Scientist: A histidine on a helix stands out at this site on the Tatumella sulfur carrier protein. The binder is an antibody Fv, numbered sequentially along each chain.

The target sequence is: MQIKVNDNVISVESSCPVNRLLHTLSVAVQGTALAVNERIIPASEWAGYRLQENDDVVIFQVIAGG

The starting Fv is: VH: QVQLVQSGAEVKKPGASVKVSCKASGYGVDEHKVNWVRQAPGQGLEWMGWIDAKLGLLNYAQKVQGRVTMTADTSTSTAYMDLRSLRSDDTAVYYCARTALLGDAHFLDVWGQGTTVTVSS VL: DIVMTQTPLSLSVTPGQPASISCKSSQSVLDDFGNNWLYWYLQKPGQPPQLLIYKASERFSGVPDRFSGSGSGTDFTLKISRVEAEDVGIYYCMQDLEPTITFGQGTKVEIK

A model of the two together, with the target as the first chain:
């Protein structure tokens, strides 16, 4: 299926959980925040939150790294 | 042909800064994460961090957090690593290396030639 | 950070003899999906590192079958069944489990 991550379309497995997306992108969990369709998804929910076709994912860092 | 070409050797005094460039040829610098890895004389490899220019994301190694800035310029297809407040133990060869995928495995497939940075009084 | 500890730090091997390198991590590198994010790289003299093994035991394309990786969790081994002259260099284990990448100290392999 296709989703959008930080304005880039990417292909992922169907019903991909958020934690698997972050692993595929090699994104660090510490200092990272994530929204799906303008709703913040808490880190405690990432393993259970399943992405849908055309979801708009925004990944951002709440602790500035550079 | 895919390659990473780094800027030339640098000699710096303690307390100065150094900025090393890494030009991606044969692909755009935003198509892969760019890692920075250094190797002090007679020592092993030390990962310093990566930049994902497409997603606008960074990840710095804890040891260099606060002293390093990694940037990329997609118009010139060049990544940069800026290390500030240099100390003599920052003397090393600095490599850039891109992340590639093999299935779901990430690995460092293409490395730059290395940039020697010498910090001495 | 996950600390990677290699032993030995140096090997001197007669050509044709086996070699074995240990890598221990301070924390498990096994992810929630059953993958060990453990890699072996070889840095030949005057060259940048090159990938030998990924996911603890998978040989990268073009790597001779005399190289094999094993282990899980925190304890990993790289074996060379018969060392050849072209195998000289420094071998590194590397972990790439979030949040950071770390290398072992390296094991220098020389021919006697």
């Amino acid at each position: 299926m296709q989703i959008k991550v930080n304005d880039n379309v990417i292909s992922v497995e169907s019903s991909c959980p958020v934690n698997r997306l972050l692993h595929t992108l090699s994104v660090a969990v510490q200092g990272t925040a994530l929204a799906v369709n303008e709703r913040i998804i808490p880190a405690s929910e990432w393993a259970g939150y399943r992405l849908q076709e055309n979801d708009d994912v925004v990944i951002f860092q709440v602790i500035a790294g550079g | 042909q895919v390659q990473l070409v780094q800027s030339g050797a640098e000699v710096k005094k303690p307390g100065a800064s150094v900025k090393v460039s890494c030009k991606a040829s044969g692909y755009g610098v935003d198509e892969h994460k760019v890692n920075w890895v250094r190797q002090a004389p007679g020592q092993g490899l030390e990962w310093m961090g990566w930049i994902d220019a497409k997603l606008g994301l960074l990840n710095y190694a804890q040891k260099v957090q606060g002293r390093v800035t990694m940037t990329a310029d997609t118009s010139t297809s060049t990544a940069y690593m800026d290390l500030r407040s240099l100390r003599s133990d920052d003397t090393a060869v600095y490599y850039c290396a891109r992340t590639a995928l093999l299935g779901d495995a990430h690995f460092l497939d293409v490395w730059g030639q290395g940039t020697t940075v010498t910090v001495s009084s | 950070d996950i600390v990677m500890t290699q032993t030995p730090l140096s090997l001197s091997v007669t050509p044709g003899q086996p070699a074995s390198i240990s890598c221990k991590s301070s924390q498990s590198v096994l992810d929630d999906f059953g993958n060990n994010w453990l890699y072996w790289y070889l840095q030949k003299p005057g060259q940048p590192p090159q990938l030998l093994i990924y996911k603890a035991s998978e040989r990268f394309s073009g790597v001779p079958d005399r190289f094999s990786g094993s282990g899980s969790g925190t304890d990993f081994t790289l074996k060379i069944s018969r060392v050849e002259a072209e195998d000289v260099g420094i071998y590194y284990c590397m972990q790439d489990l979030e949040p950071t990448i770390t290398f072992g100290q390296g094991t220098k392999v020389e021919i006697k």

How does the antibody meet that histidine?

Colleague: All the structures and outcomes here come from computer models, with no experimental test behind them. At the start, light-chain Trp37 lies against the histidine, target His23, and hydrogen-bonds to it. Heavy-chain CDR-H2 covers nearby strand residues, including target Val5, Ile59 and Gln61.

Scientist: What does light-chain p.Glu98Asp do?

Colleague: It is predicted to be neutral, so the starting design remains the current lead. In CDR-L3, Glu98 only grazes the target around His23 and Val29, and the shorter aspartate makes no lasting contact. There seems to be little to lose.

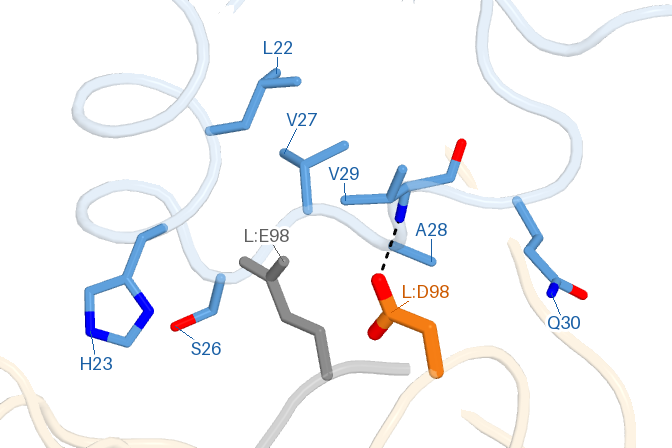
Light-chain p.Glu98Asp, old side chain gray and new orange, with target residues including His23, Ser26 and Val29 in blue. Each close-up shows one of several predicted models, with close polar atoms joined by dashes; the description keeps to bonds found in a majority of the models.

Scientist: And light-chain p.Asp96Asn, in the same loop?

Colleague: Predicted affinity is higher, and this mutant becomes the current lead. Neither residue steadily touches the target. Elsewhere, heavy-chain Asp104 gains a backbone hydrogen bond to target His23, heavy-chain His106 settles against target Ser26, and light-chain Pro99 meets target Val27. Removing the charge may help the loops settle, though direct contacts don't explain the gain.

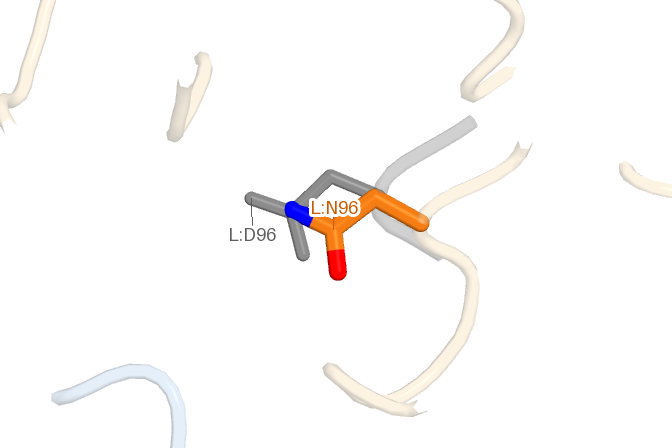
Light-chain p.Asp96Asn, with no target residue near enough to draw.

Scientist: How does heavy-chain p.Leu57Ile fare?

Colleague: Its predicted affinity is lower. Leu57, in CDR-H2, rests against target Val27, Ile59 and Gln61. Isoleucine loses Ile59, and light-chain Pro99 loses target Val27. Both side chains are hydrophobic, so branching closer to the backbone probably fits this surface less well.

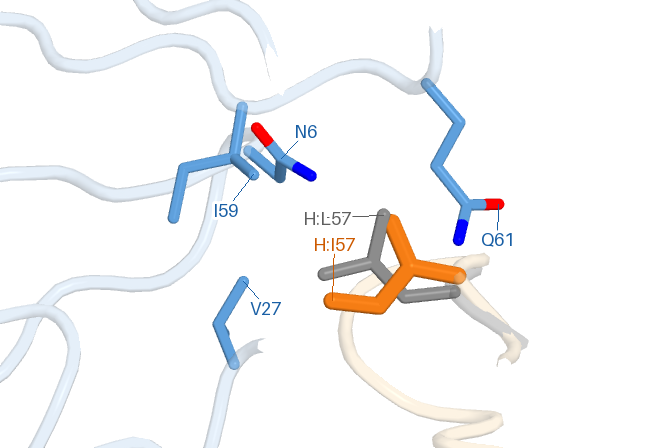
Heavy-chain p.Leu57Ile beside target Val27, Ile59 and Gln61.

Scientist: What about light-chain p.Pro99Leu?

Colleague: It is predicted to be deleterious. Pro99 in CDR-L3 lies along the target loop at Ser26, Val27 and Ala28. The mutant cannot be placed reliably, so its contacts offer no explanation.

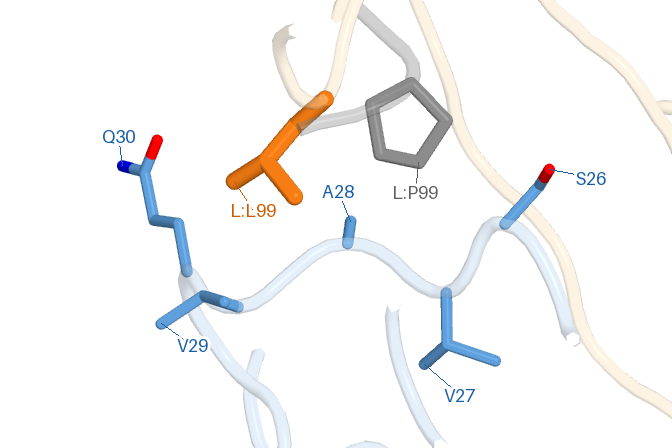
Light-chain p.Pro99Leu near target Ser26, Val27 and Ala28.

Scientist: What happens with heavy-chain p.Asn59Tyr?

Colleague: Predicted affinity falls. This CDR-H2 position trades a faint touch on target Ala28 for one on Gln61. Heavy-chain Lys33 shifts its hydrogen bonding from the target's Leu25 backbone to Ser26, and light-chain Pro99 loses target Val27. The large ring may disturb the fit while adding little.

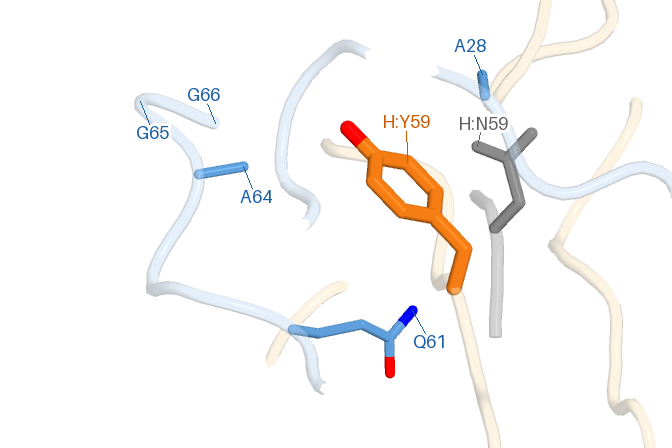
Heavy-chain p.Asn59Tyr with target Ala28, Gln61 and Gly65.

Scientist: And heavy-chain p.Leu55Met?

Colleague: That substitution is predicted to be deleterious. Leu55 in CDR-H2 nestles against target Val5 and Leu25. Methionine keeps Val5 and the backbone hydrogen bond to target Asn6, but exchanges Leu25 for polar Asn8, probably a poorer partner for a hydrophobic side chain. Light-chain Pro99 again loses target Val27.

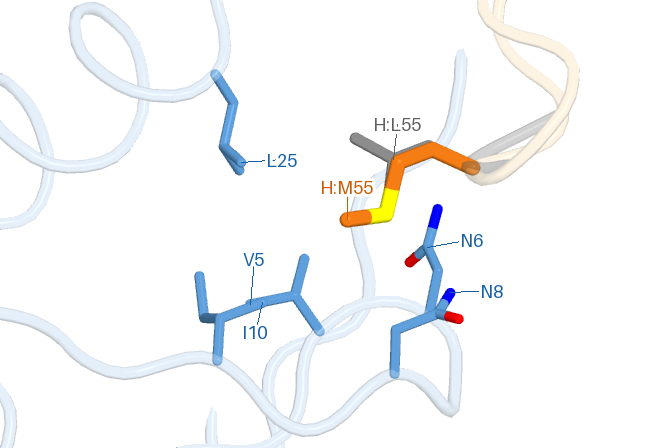
Heavy-chain p.Leu55Met among target Val5, Asn6, Asn8 and Leu25.

Scientist: What does light-chain p.Pro99Gly do?

Colleague: It raises predicted affinity and is carried forward. Glycine only brushes target Ser26, Val27 and Ala28, where proline sits firmly. However, light-chain Glu98 gains a backbone-to-backbone hydrogen bond with target Val29, and heavy-chain Asn59 now rests on target Ala28. A small, flexible residue plausibly lets its neighbours approach, which would also fit leucine's poor showing.

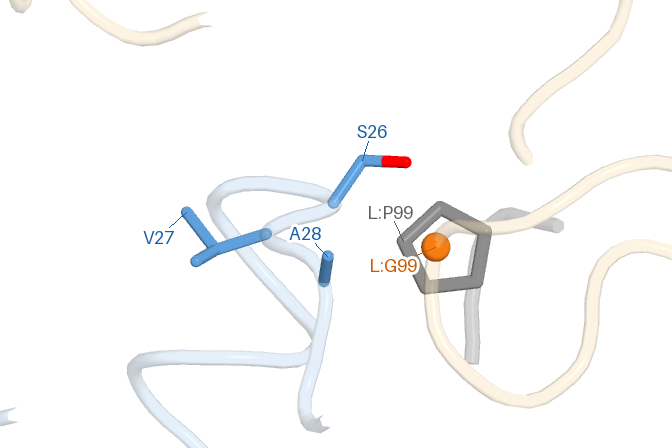
Light-chain p.Pro99Gly near target Ser26, Val27 and Ala28.

Scientist: How about light-chain p.Trp37Asn?

Colleague: It is predicted to be beneficial and joins the current lead. The CDR-L1 tryptophan presses on target His23, whereas asparagine hardly reaches it. Light-chain Phe33 now lies against that histidine, and heavy-chain Asp104 gains a salt bridge with target Arg20. Removing the bulky ring may make room for both interactions.

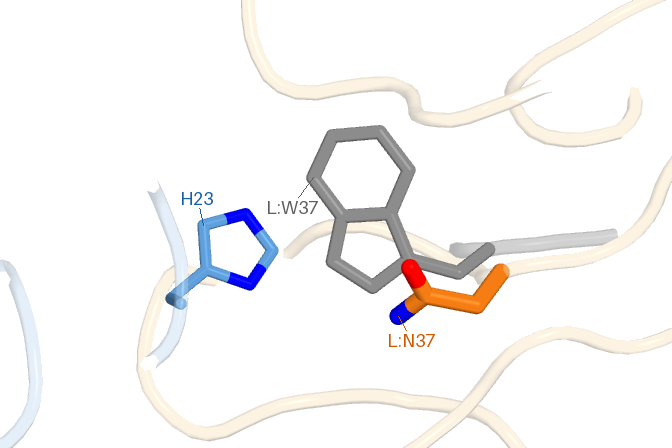
Light-chain p.Trp37Asn beside target His23.

Scientist: What comes of heavy-chain p.Leu57Asp?

Colleague: Predicted affinity is far lower. Leucine's packing against target Ile59 and Gln61 gives way to glancing contacts with Val27 and Gln61, and heavy-chain Leu58 loses its backbone hydrogen bond to target Gln61. A short, charged side chain is probably costly to bury on this largely hydrophobic patch.

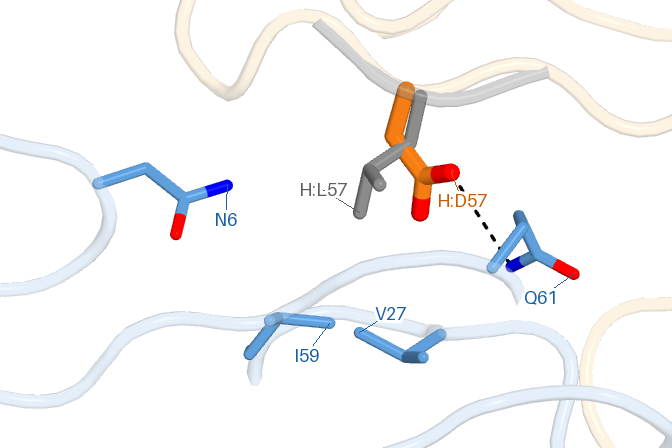
Heavy-chain p.Leu57Asp with target Val27, Ile59 and Gln61.

Scientist: And heavy-chain p.His106Phe, in CDR-H3?

Colleague: The mutant has lower predicted affinity. His106 hydrogen-bonds to the backbone of target His23 and Thr24 while resting on Thr24 and Ser26. Phenylalanine touches all three, but its ring cannot make those bonds, which likely matter here. The backbone bonds from heavy-chain Asp104 to target His23 and from light-chain Glu98 to target Val29 also disappear.

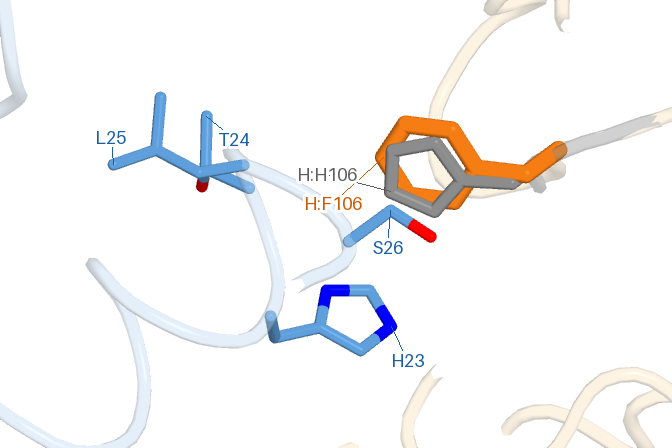
Heavy-chain p.His106Phe against target His23, Thr24, Leu25 and Ser26.

Scientist: How does light-chain p.Asn37Tyr compare?

Colleague: It is predicted to be deleterious. Unlike asparagine, tyrosine both packs against target His23 and hydrogen-bonds to it. Yet light-chain Phe33 loses target Asn19 and His23, and light-chain Glu98 loses its bond to target Val29. As with tryptophan, a ring here seems to displace more useful contacts than it supplies.

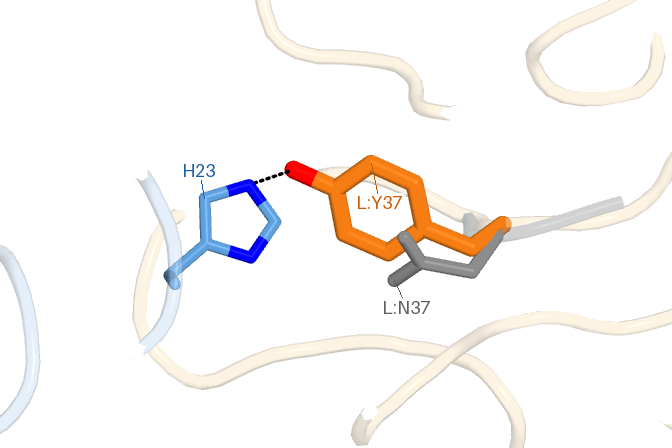
Light-chain p.Asn37Tyr beside target His23.

Scientist: What about heavy-chain p.Leu57Glu?

Colleague: Predicted affinity drops sharply. Glutamate still reaches target Ile59 but loses leucine's packing against Gln61. Since it does badly despite being longer than aspartate, negative charge is the likely shared problem.

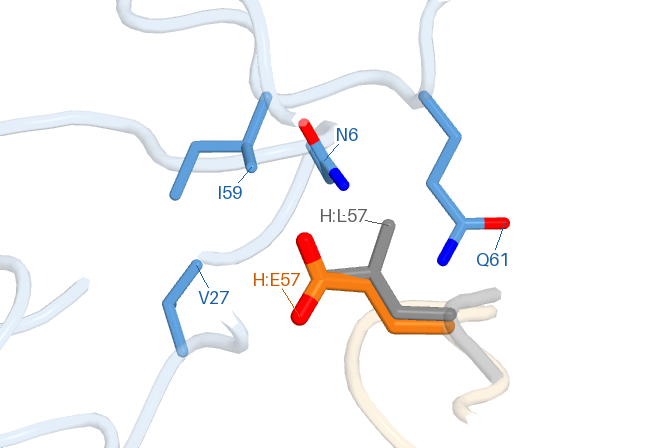
Heavy-chain p.Leu57Glu near target Val27, Ile59 and Gln61.

Scientist: And heavy-chain p.Leu58Ile?

Colleague: Predicted affinity is about the same, and the current lead stands. Either residue at this CDR-H2 position bonds to target Gln61 through its backbone, which presumably explains the tolerance.

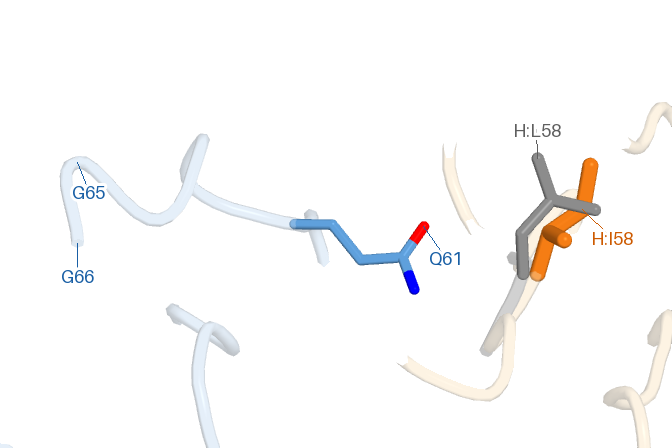
Heavy-chain p.Leu58Ile with target Gln61, Gly65 and Gly66.

Scientist: What does heavy-chain p.Lys54Arg do?

Colleague: It is predicted to be neutral, so lysine stays in CDR-H2. Both long, positive residues lie against target Asn8 and form the same backbone hydrogen bond with it.

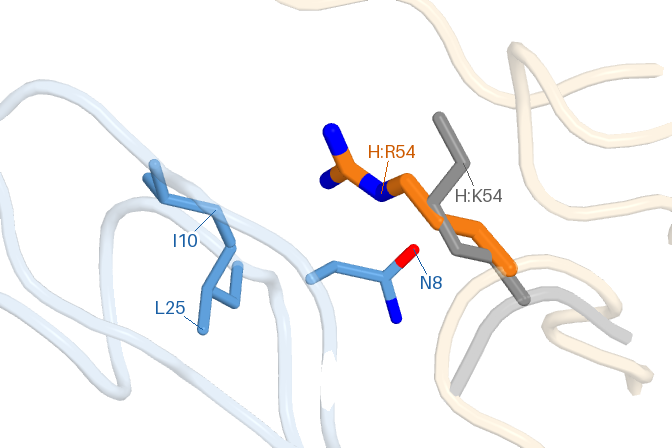
Heavy-chain p.Lys54Arg near target Asn8, Ile10 and Leu25.

Scientist: How does heavy-chain p.Asp104Leu fare?

Colleague: It lowers predicted affinity. Asp104 in CDR-H3 forms the salt bridge with target Arg20, and holds target His23 through packing and a backbone hydrogen bond. Leucine merely skims both. It has no charge to pair with arginine, which probably loosens this loop's hold on the helix.

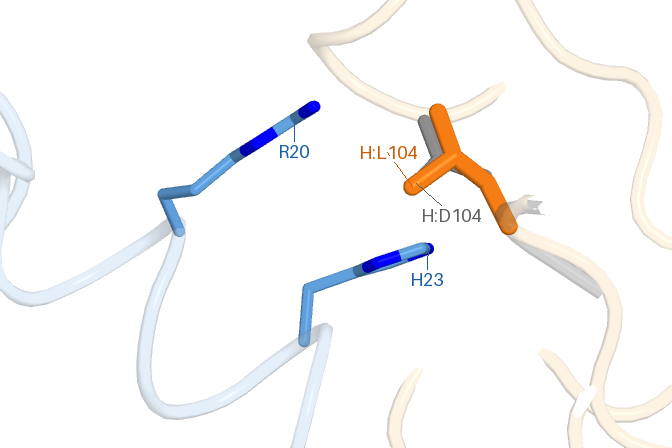
Heavy-chain p.Asp104Leu beside target Arg20 and His23.

Scientist: Which design ranks highest overall?

Colleague: The one carrying light-chain p.Trp37Asn, p.Asp96Asn and p.Pro99Gly, with the heavy chain unchanged. Its predicted affinity is far higher than the starting design's, and its interface is modelled with confidence.

Its sequence is: VH: QVQLVQSGAEVKKPGASVKVSCKASGYGVDEHKVNWVRQAPGQGLEWMGWIDAKLGLLNYAQKVQGRVTMTADTSTSTAYMDLRSLRSDDTAVYYCARTALLGDAHFLDVWGQGTTVTVSS VL: DIVMTQTPLSLSVTPGQPASISCKSSQSVLDDFGNNNLYWYLQKPGQPPQLLIYKASERFSGVPDRFSGSGSGTDFTLKISRVEAEDVGIYYCMQNLEGTITFGQGTKVEIK

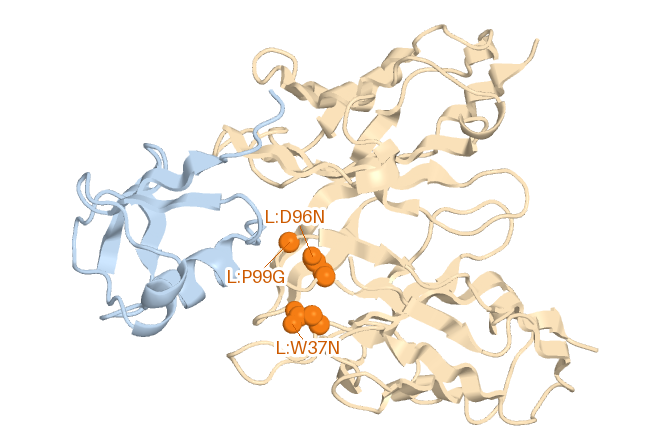
The whole final complex, target pale blue and binder pale orange, with side chains that differ from the start as orange spheres.

Scientist: So what does this target want from a binder?

Colleague: The predictions favor leucines at heavy-chain 55 and 57, the first against target Val5 and Leu25, the second against Ile59 and Gln61. Backbone hydrogen bonds from heavy-chain 54, 55 and 58 support that patch, and conservative substitutions are tolerated at 54 and 58.

Along the target helix, they favor polar partners: heavy-chain Asp104 for Arg20, and heavy-chain His106 and Lys33 for the backbone. Light-chain Phe33 adds aromatic packing there. Asparagine at light-chain 37 and 96 and glycine at 99 appear to help indirectly, by letting other residues engage, as light-chain Glu98 does with target Val29.

Above all, the predictions argue against negative charge at heavy-chain 57. They also disfavor reshaping either key leucine, putting hydrophobic residues at heavy-chain 104 or 106, and placing bulky side chains at heavy-chain 59 or light-chain 37 and 99.